A tyrosine at the start of a helix marks this site on a bacterial Roadblock/LAMTOR2 domain-containing protein, with a largely nonpolar helical face on one side and a loop on the other. Every structure and effect on binding described here comes from computation, not experiment.

Target sequence: MNDRVDRILQEFASRSLEIEGAFLVSSQGQPITVAMGMEYNSALILAGTMLRLAQIVREEYAWQEIEQVSIRSQEGYVILFRCSKEVFLLVKTARVPWGFLDRDIHRTVKTLQSELQTTDIPRLTAEDSSQLTLLWEDRQIAASERAKTKFKLDGDFIARAQQELAQYIGPIASIVCKRVLAEKPNIDPSEFIEALAKHIPQQKQALNFQRHFLF

Starting minibinder, 68 residues: SRERIRRDIEFHLELLAEMQKGEFTAEETMRIIDRLAEKYGLPELAEQYRKLQRRYQRYYGGFRRRRR

This is the structural model for those sequences.
């Protein structure tokens, strides 16, 4: 595996604790990088399953190239993203609003797509992936402690909601967030987002805002 | 055929469910795969997974010294 792909995955892992595991896999299911955050039997099964689902859809419905396969469950997401003709990114995540993950994942996929166009097909080596393995092990401990608490309305969620709301109504978003919280101090995250969306005048924009926080 | 496709999907969904029940050794994982392949009449999947498992074991074998 070349040094740049490992760096891209390390940066991806450092941006979001909600990413429980990730690795690159070939179109034949062979691991290209260490399966971070997953023991290898789980990585094997996830890779085999996701690639087979893509193959079935391609063969049965004559779709050209499948770009993405996603499974959403109570435990989170498992997503397979195409990076090139022969290389896919497999990601396992916690169950959080998709907008918390969407931009970082798509940015990482685009970076991998660009890097893989300029280099030879990566070769798997244990030594090339050792630093990435250590990073994922430390991250798993932090993610496990975070996952022990039920997802709740905290300062980070409020800050993200305020930032996203400001894209639609500008700097008064902070005032609106403070007012909504003052009116219902025990509001849960879904109610909070619904209340904020009422302050967006255009209905299509209000729906887009809410979709960003859909679990 | 559409029946074979249904069995293929069901095989993989049940395999995911089994693997979530706990941590399994490579041998236990392959026994689960063999059982499900027989149940769904898809012996080629068991062979495909054996080939794939050898690739994962070769790679992860260098890191297994740190397990426990």
């Amino acid at each position: 595996m070349n040094d740049r792909v490992d760096r891209i995955l390390q940066e991806f892992a450092s941006r979001s604790l909600e990413i429980e595991g990730a690795f690159l896999v070939s179109s034949q299911g062979q691991p290209i990088t260490v399966a971070m955050g997953m023991e290898y039997n789980s990585a094997l099964i996830l890779a085999g399953t996701m690639l087979r689902l893509a193959q079935i859809v391609r063969e049965e419905y004559a779709w050209q190239e499948i770009e993405q396969v996603s499974i959403r469950s109570q435990e989170g997401y498992v997503i397979l993203f195409r990076c090139s003709k022969e290389v896919f990114l497999l990601v396992k995540t916690a169950r959080v609003p998709w907008g918390f993950l969407d931009r970082d994942i798509h940015r990482t996929v685009k970076t991998l797509q660009s890097e893989l166009q300029t280099t030879d097909i990566p070769r798997l080596t244990a030594e090339d992936s050792s630093q990435l393995t250590l990073l994922w092990e430390d991250r798993q401990i932090a993610a496990s402690e975070r996952a022990k608490t039920k997802f709740k309305l905290d300062g980070d969620f409020i800050a993200r909601a305020q930032q996203e709301l400001a894209q639609y109504i500008g700097p008064i978003a902070s005032i609106v967030c403070k007012r909504v919280l003052a009116e219902k101090p025990n509001i849960d995250p879904s109610e909070f987002i619904e209340a904020l969306a009422k302050h967006i005048p255009q209905q299509k924009q209000a729906l887009n805002f809410q979709r960003h926080f859909l679990f | 055929s559409r029946e074979r496709i249904r069995r293929d999907i069901e095989f993989h969904l049940e395999l995911l469910a089994e693997m979530q029940k706990g941590e399994f050794t490579a041998e236990e994982t392959m026994r689960i795969i063999d059982r499900l392949a027989e149940k769904y009449g898809l012996p080629e999947l068991a062979e495909q997974y054996r080939k794939l498992q050898r690739r994962y074991q070769r790679y992860y074998g260098g890191f297994r010294r740190r397990r426990r």

That tyrosine is target Y40. The binder's third helix lies against it, against target L44 and along the target loop from G29 to A35. The binder's first helix follows the target helix from I45 to E60. Residues below are the binder's unless assigned to the target. Each variant is made from and compared with the working design, the best so far.

We begin with F63->W, in the tail after helix 3, where phenylalanine touches target V34 and A126. Incorporating it is predicted to leave affinity about the same. Tryptophan rests on target T133 instead, apparently an even trade, and the starting design stays.

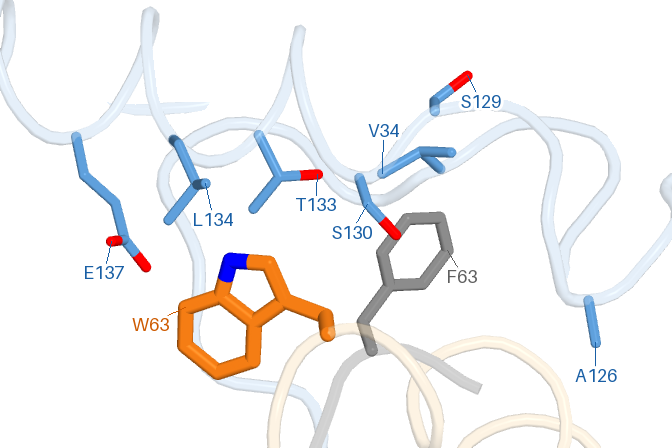
F63->W near target V34, A126 and T133, with the old side chain gray, the new one orange and target residues blue. In every panel, a dashed line is a polar contact in that particular model; the text goes by what most predictions agree on, which may be fewer bonds.

Next is R4->F + M19->A + Y59->V. In helix 1, R4 sits near the like charge of target R52, and M19 touches target N41 and I45. In helix 3, Y59 covers target T33, V34, L124 and T125 and hydrogen-bonds to the V34 backbone. Provided these substitutions are present, the binder's predicted hold tightens, and this becomes the working design. F4 has no steady partner, A19 keeps target I45, V59 meets target P31 and V34, and Q53 gains a hydrogen bond to target N41. Trimming M19 may make room for that bond, but no substitution can be credited alone.

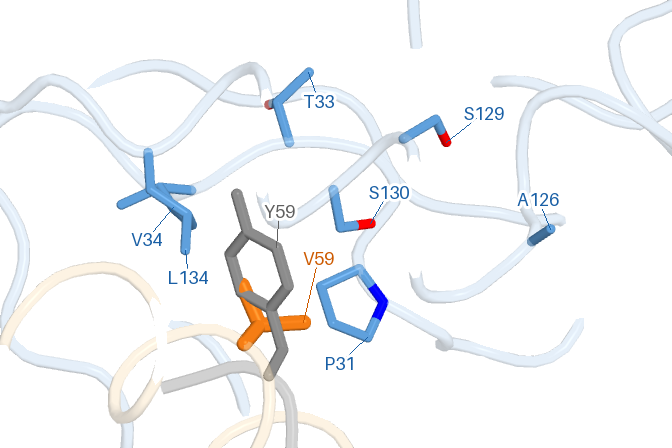
Y59->V beside target P31, T33 and V34.

F63->Y changes a residue that now has no steady target contact. Once it is introduced, the modelled binder is neither noticeably tighter nor weaker, so F63 stays. Tyrosine reaches target T133, as tryptophan does, suggesting that this peripheral contact adds little.

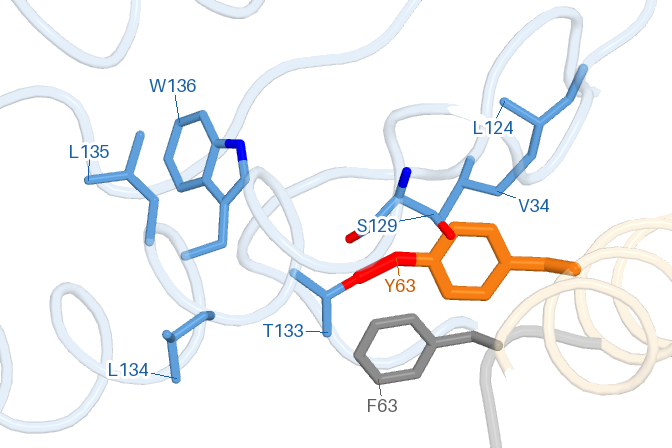
F63->Y near target V34, L124 and T133.

R55->F + Y56->F + Y60->F alters helix 3. R55 touches target P31. Y56 nestles among target F23, P31, Y40, A43 and L44 and hydrogen-bonds to the G29 backbone. Y60 touches target V34 and Y40 and bonds to the target backbone at A35 and M38. Here the call is that predicted binding is down, and the variant is set aside. The new rings still make contact, but without hydroxyls, positions 56 and 60 lose their backbone bonds. That is a likely cost, though F55 may contribute.

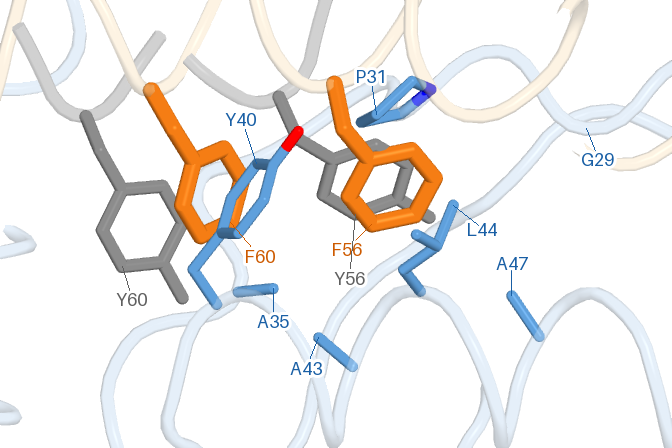
Y56->F + Y60->F among target G29, P31, A35, Y40 and L44.

R65->L replaces a tail arginine that has no steady partner on the target. Incorporating it is predicted to reduce affinity sharply, and R65 is kept. The variant cannot be placed reliably on the target, a result the contacts do not explain.

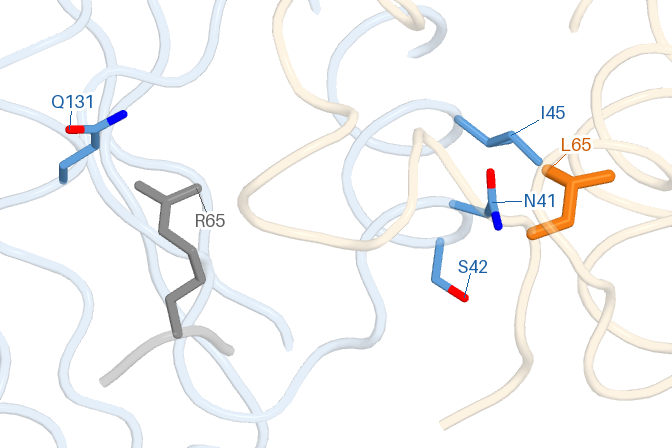
R65->L, laid onto the earlier design's pose, with target N41, S42, I45 and Q131.

In Q57->V, the original helix 3 glutamine lies against target Y40 and hydrogen-bonds to it. With valine present, the predicted hold loosens greatly, so Q57 remains. No dependable bound arrangement emerges. Valine is shorter, nonpolar and branched at its beta carbon, so it may both reach target Y40 poorly and unsettle the helix.

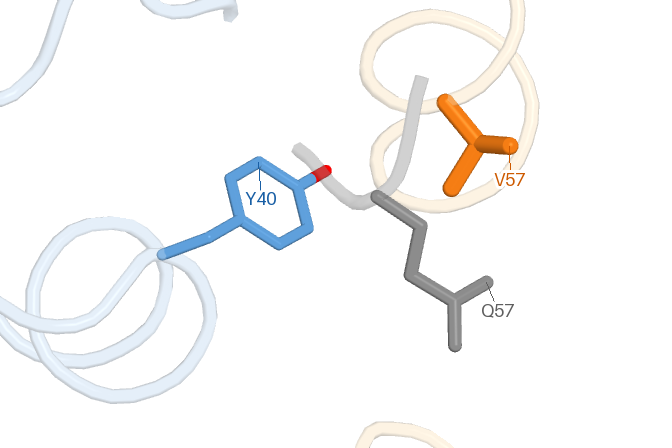
Q57->V beside target Y40.

H12->S shrinks a helix 1 residue that leans on target T49 and R52. Once serine is introduced, predicted binding is about as strong as before, and H12 stays. Serine touches target T49 and L53, while L15 picks up target T49 and L16 reaches target I71. The histidine ring seems dispensable, perhaps because its neighbours compensate.

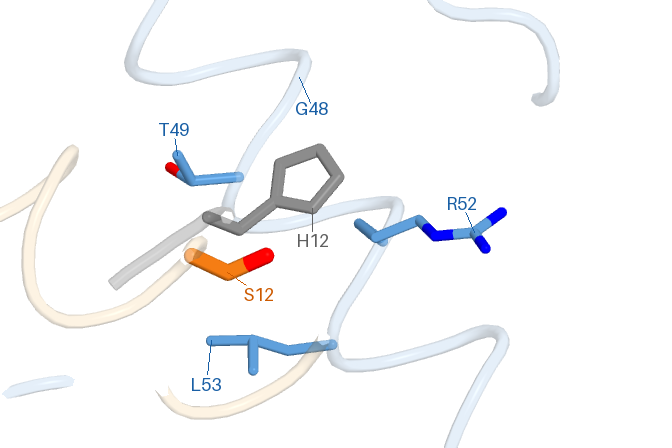
H12->S near target T49, R52 and L53.

H12->Y + L15->Q + Q57->I changes the residues touching target T49 and R52, target I45, and target Y40, respectively. The computed call is that binding is far down, and the working design stands. With no trustworthy pose, there are no new contacts to read. Isoleucine is beta-branched like valine, so position 57 is a plausible cause, although a larger ring at 12 or a polar group at 15 could also hurt.

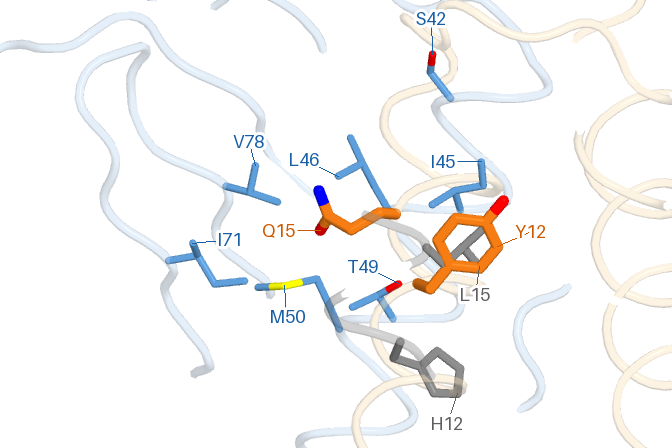
H12->Y + L15->Q, laid onto the earlier design's pose, with target I45, L46, T49 and I71.

R55->G + Y56->W removes the side chain resting on target P31 and enlarges the ring lodged between target P31, Y40 and L44. Incorporating the pair is expected to boost affinity, and both are carried forward. The binder shifts, with G55 only grazing target Q30. W56 retains the bond to the target G29 backbone and extends to target V25, while Q57 loses its hydrogen bond to target Y40, which is evidently not essential. Either fuller packing at 56 or the room freed at 55 could explain the gain.

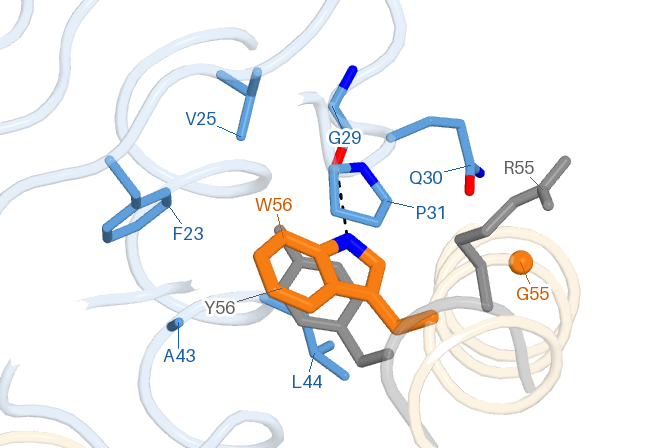
R55->G + Y56->W among target F23, V25, G29, Q30 and P31.

In L15->V + Y49->M, the leucine lies on target I45, while the helix 3 tyrosine covers target G48 and hydrogen-bonds to target T49. With both substitutions present, the modelled hold loosens, and neither is kept. V15 only brushes target I45 and T49, and M49 scarcely meets target T49. Thinner packing and lost hydrogen bonding probably outweigh the contacts gained by L16 and A19.

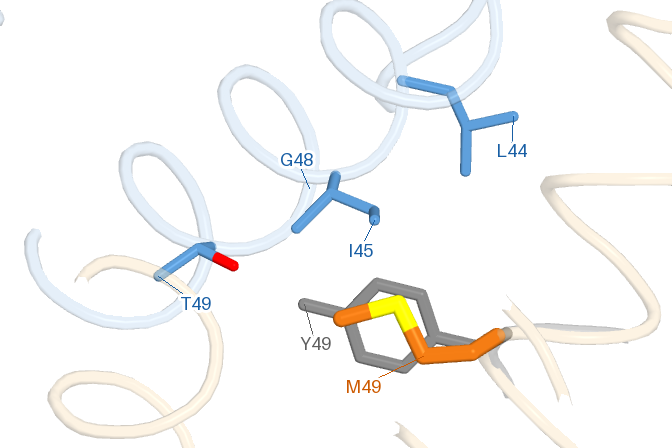
Y49->M beside target L44, I45, G48 and T49.

V59->F enlarges a residue now touching target P31 and L124. Once it is introduced, the binder is predicted to bind more tightly and becomes the working design. The pose shifts, and the ring spreads across target P31 to V34 and L124 to A126, with a hydrogen bond between its own backbone and that of target A126. Since this substitution comes alone, it earns the credit. A broad nonpolar ring probably bridges these two stretches better than valine can.

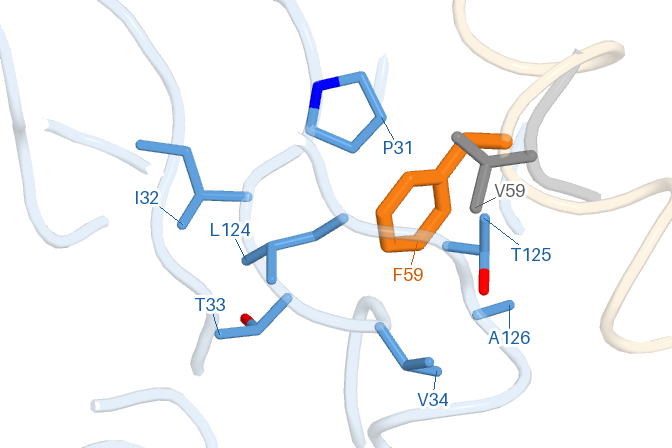
V59->F with target P31 to V34 and L124 to A126.

I5->F + F59->K replaces that ring along with a helix 1 isoleucine that touches target E60. The call for this pair is that predicted binding is steeply down, and it is dropped. F5 adds target I56 and Y61, but K59 keeps only target P31. A flexible, charged chain likely suits this patch poorly, though its effect is not separated from that of F5.

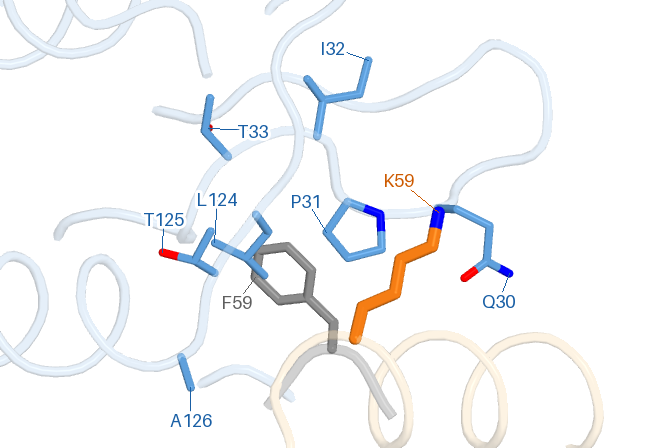
F59->K near target P31, T33, L124 and A126.

E23->K + R67->I alters two charged loop residues: E23 touches target E39, and R67 forms a salt bridge with target E137. Incorporating both should leave computed affinity essentially unchanged, and neither is adopted. K23 skims target S42, and I67 finds no lasting partner. Either these outlying charges matter little or the effects cancel.

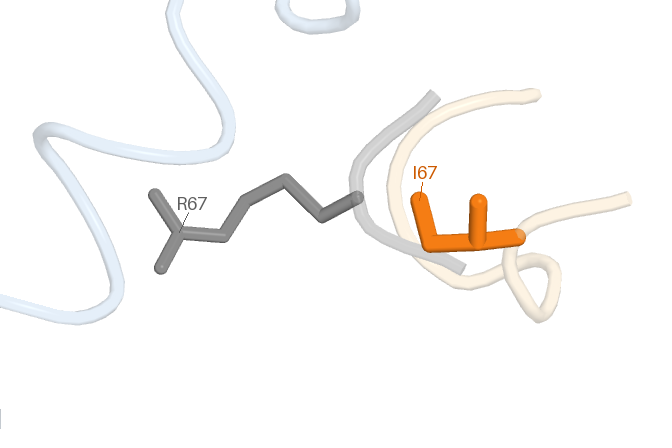
R67->I, with the old binder laid onto the new pose and no target residue close enough to draw.

F4->R + W56->Y restores two starting residues. F4 only grazes target R52, while W56 fills the pocket reaching target F23 and V25. Provided both substitutions are present, the predicted hold tightens, giving a new working design. R4 makes no steady contact. Y56 gives up target F23 and V25, adds target Q30 and keeps the bond to the target G29 backbone. These contacts do not clearly explain the gain, but they caution against crediting tryptophan for the earlier one.

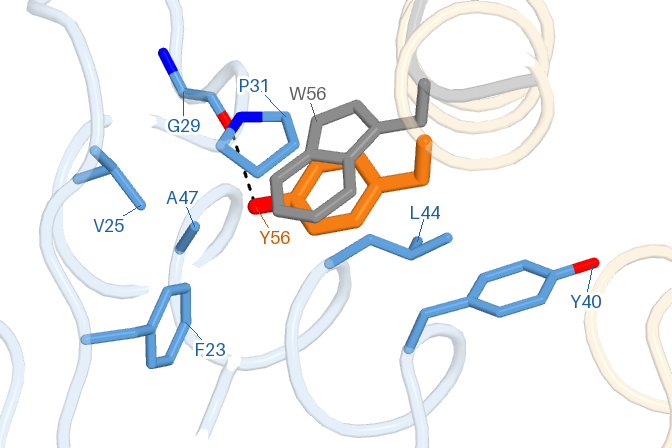
W56->Y among target F23, V25, G29, P31, Y40 and L44.

H12->F puts a larger, nonpolar ring where histidine meets target T49 and R52. Once it is introduced, the binder is predicted to be weaker, so H12 is retained. F12 adds target L53, but I9 loses its contact with that residue, and D8 no longer lies against target R52. Extra bulk may displace these neighbours, which would fit both the tolerated serine and the poor showing of the variant containing Y12.

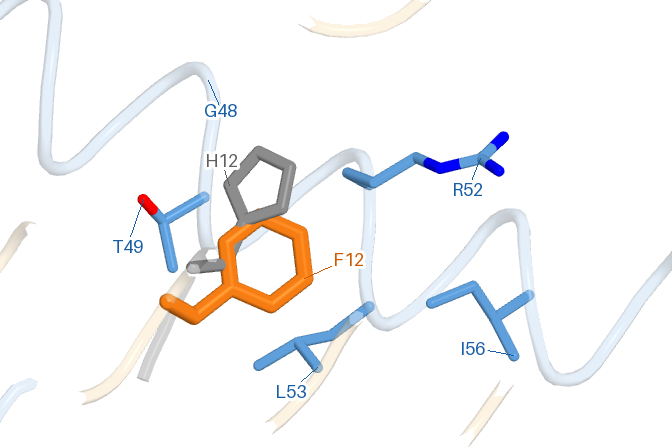
H12->F near target T49, R52, L53 and I56.

The best design overall differs from the start by M19->A + R55->G + Y59->F and is predicted to bind far better, in a confidently modelled complex.

Final sequence: SRERIRRDIEFHLELLAEAQKGEFTAEETMRIIDRLAEKYGLPELAEQYRKLQRGYQRFYGGFRRRRR

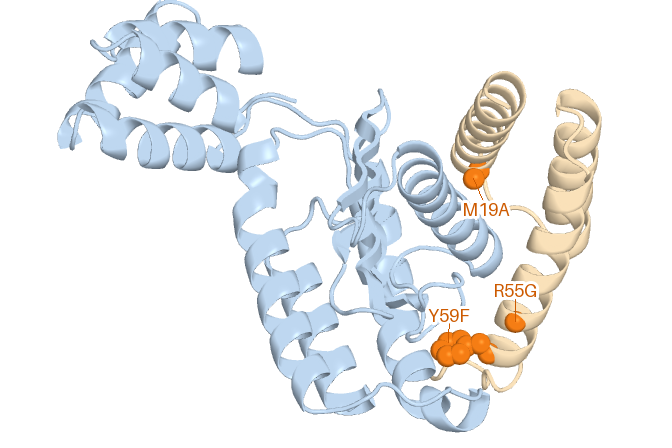
The whole final complex, with the target pale blue, the binder pale orange and side chains that differ from the start as orange spheres.

The predictions favor an interface carried by aromatic residues on helix 3. Position 59 has the clearest preference, for a broad nonpolar ring between target P31, V34 and L124. Positions 49, 56 and 60 appear to want rings that also donate hydrogen bonds, to the target backbone at T49, G29 and A35, respectively. Tyrosine serves at each, and tryptophan also fits at 56. Glutamine is favored at 57, against target Y40. On helix 1, the better designs keep L15 against target I45 and tolerate histidine or serine at 12. Small residues at 19 and 55 accompany gains, although neither is tested alone.

The predictions argue against beta-branched residues at 57, bulkier rings at 12 and, on evidence from combined substitutions, lysine at 59 or loss of the tyrosines' hydrogen bonding. Swapping rings at 63 offers little, yet the tail is not freely changeable: leucine in place of R65 is strongly disfavored, even though the arginine has no steady contact with the target.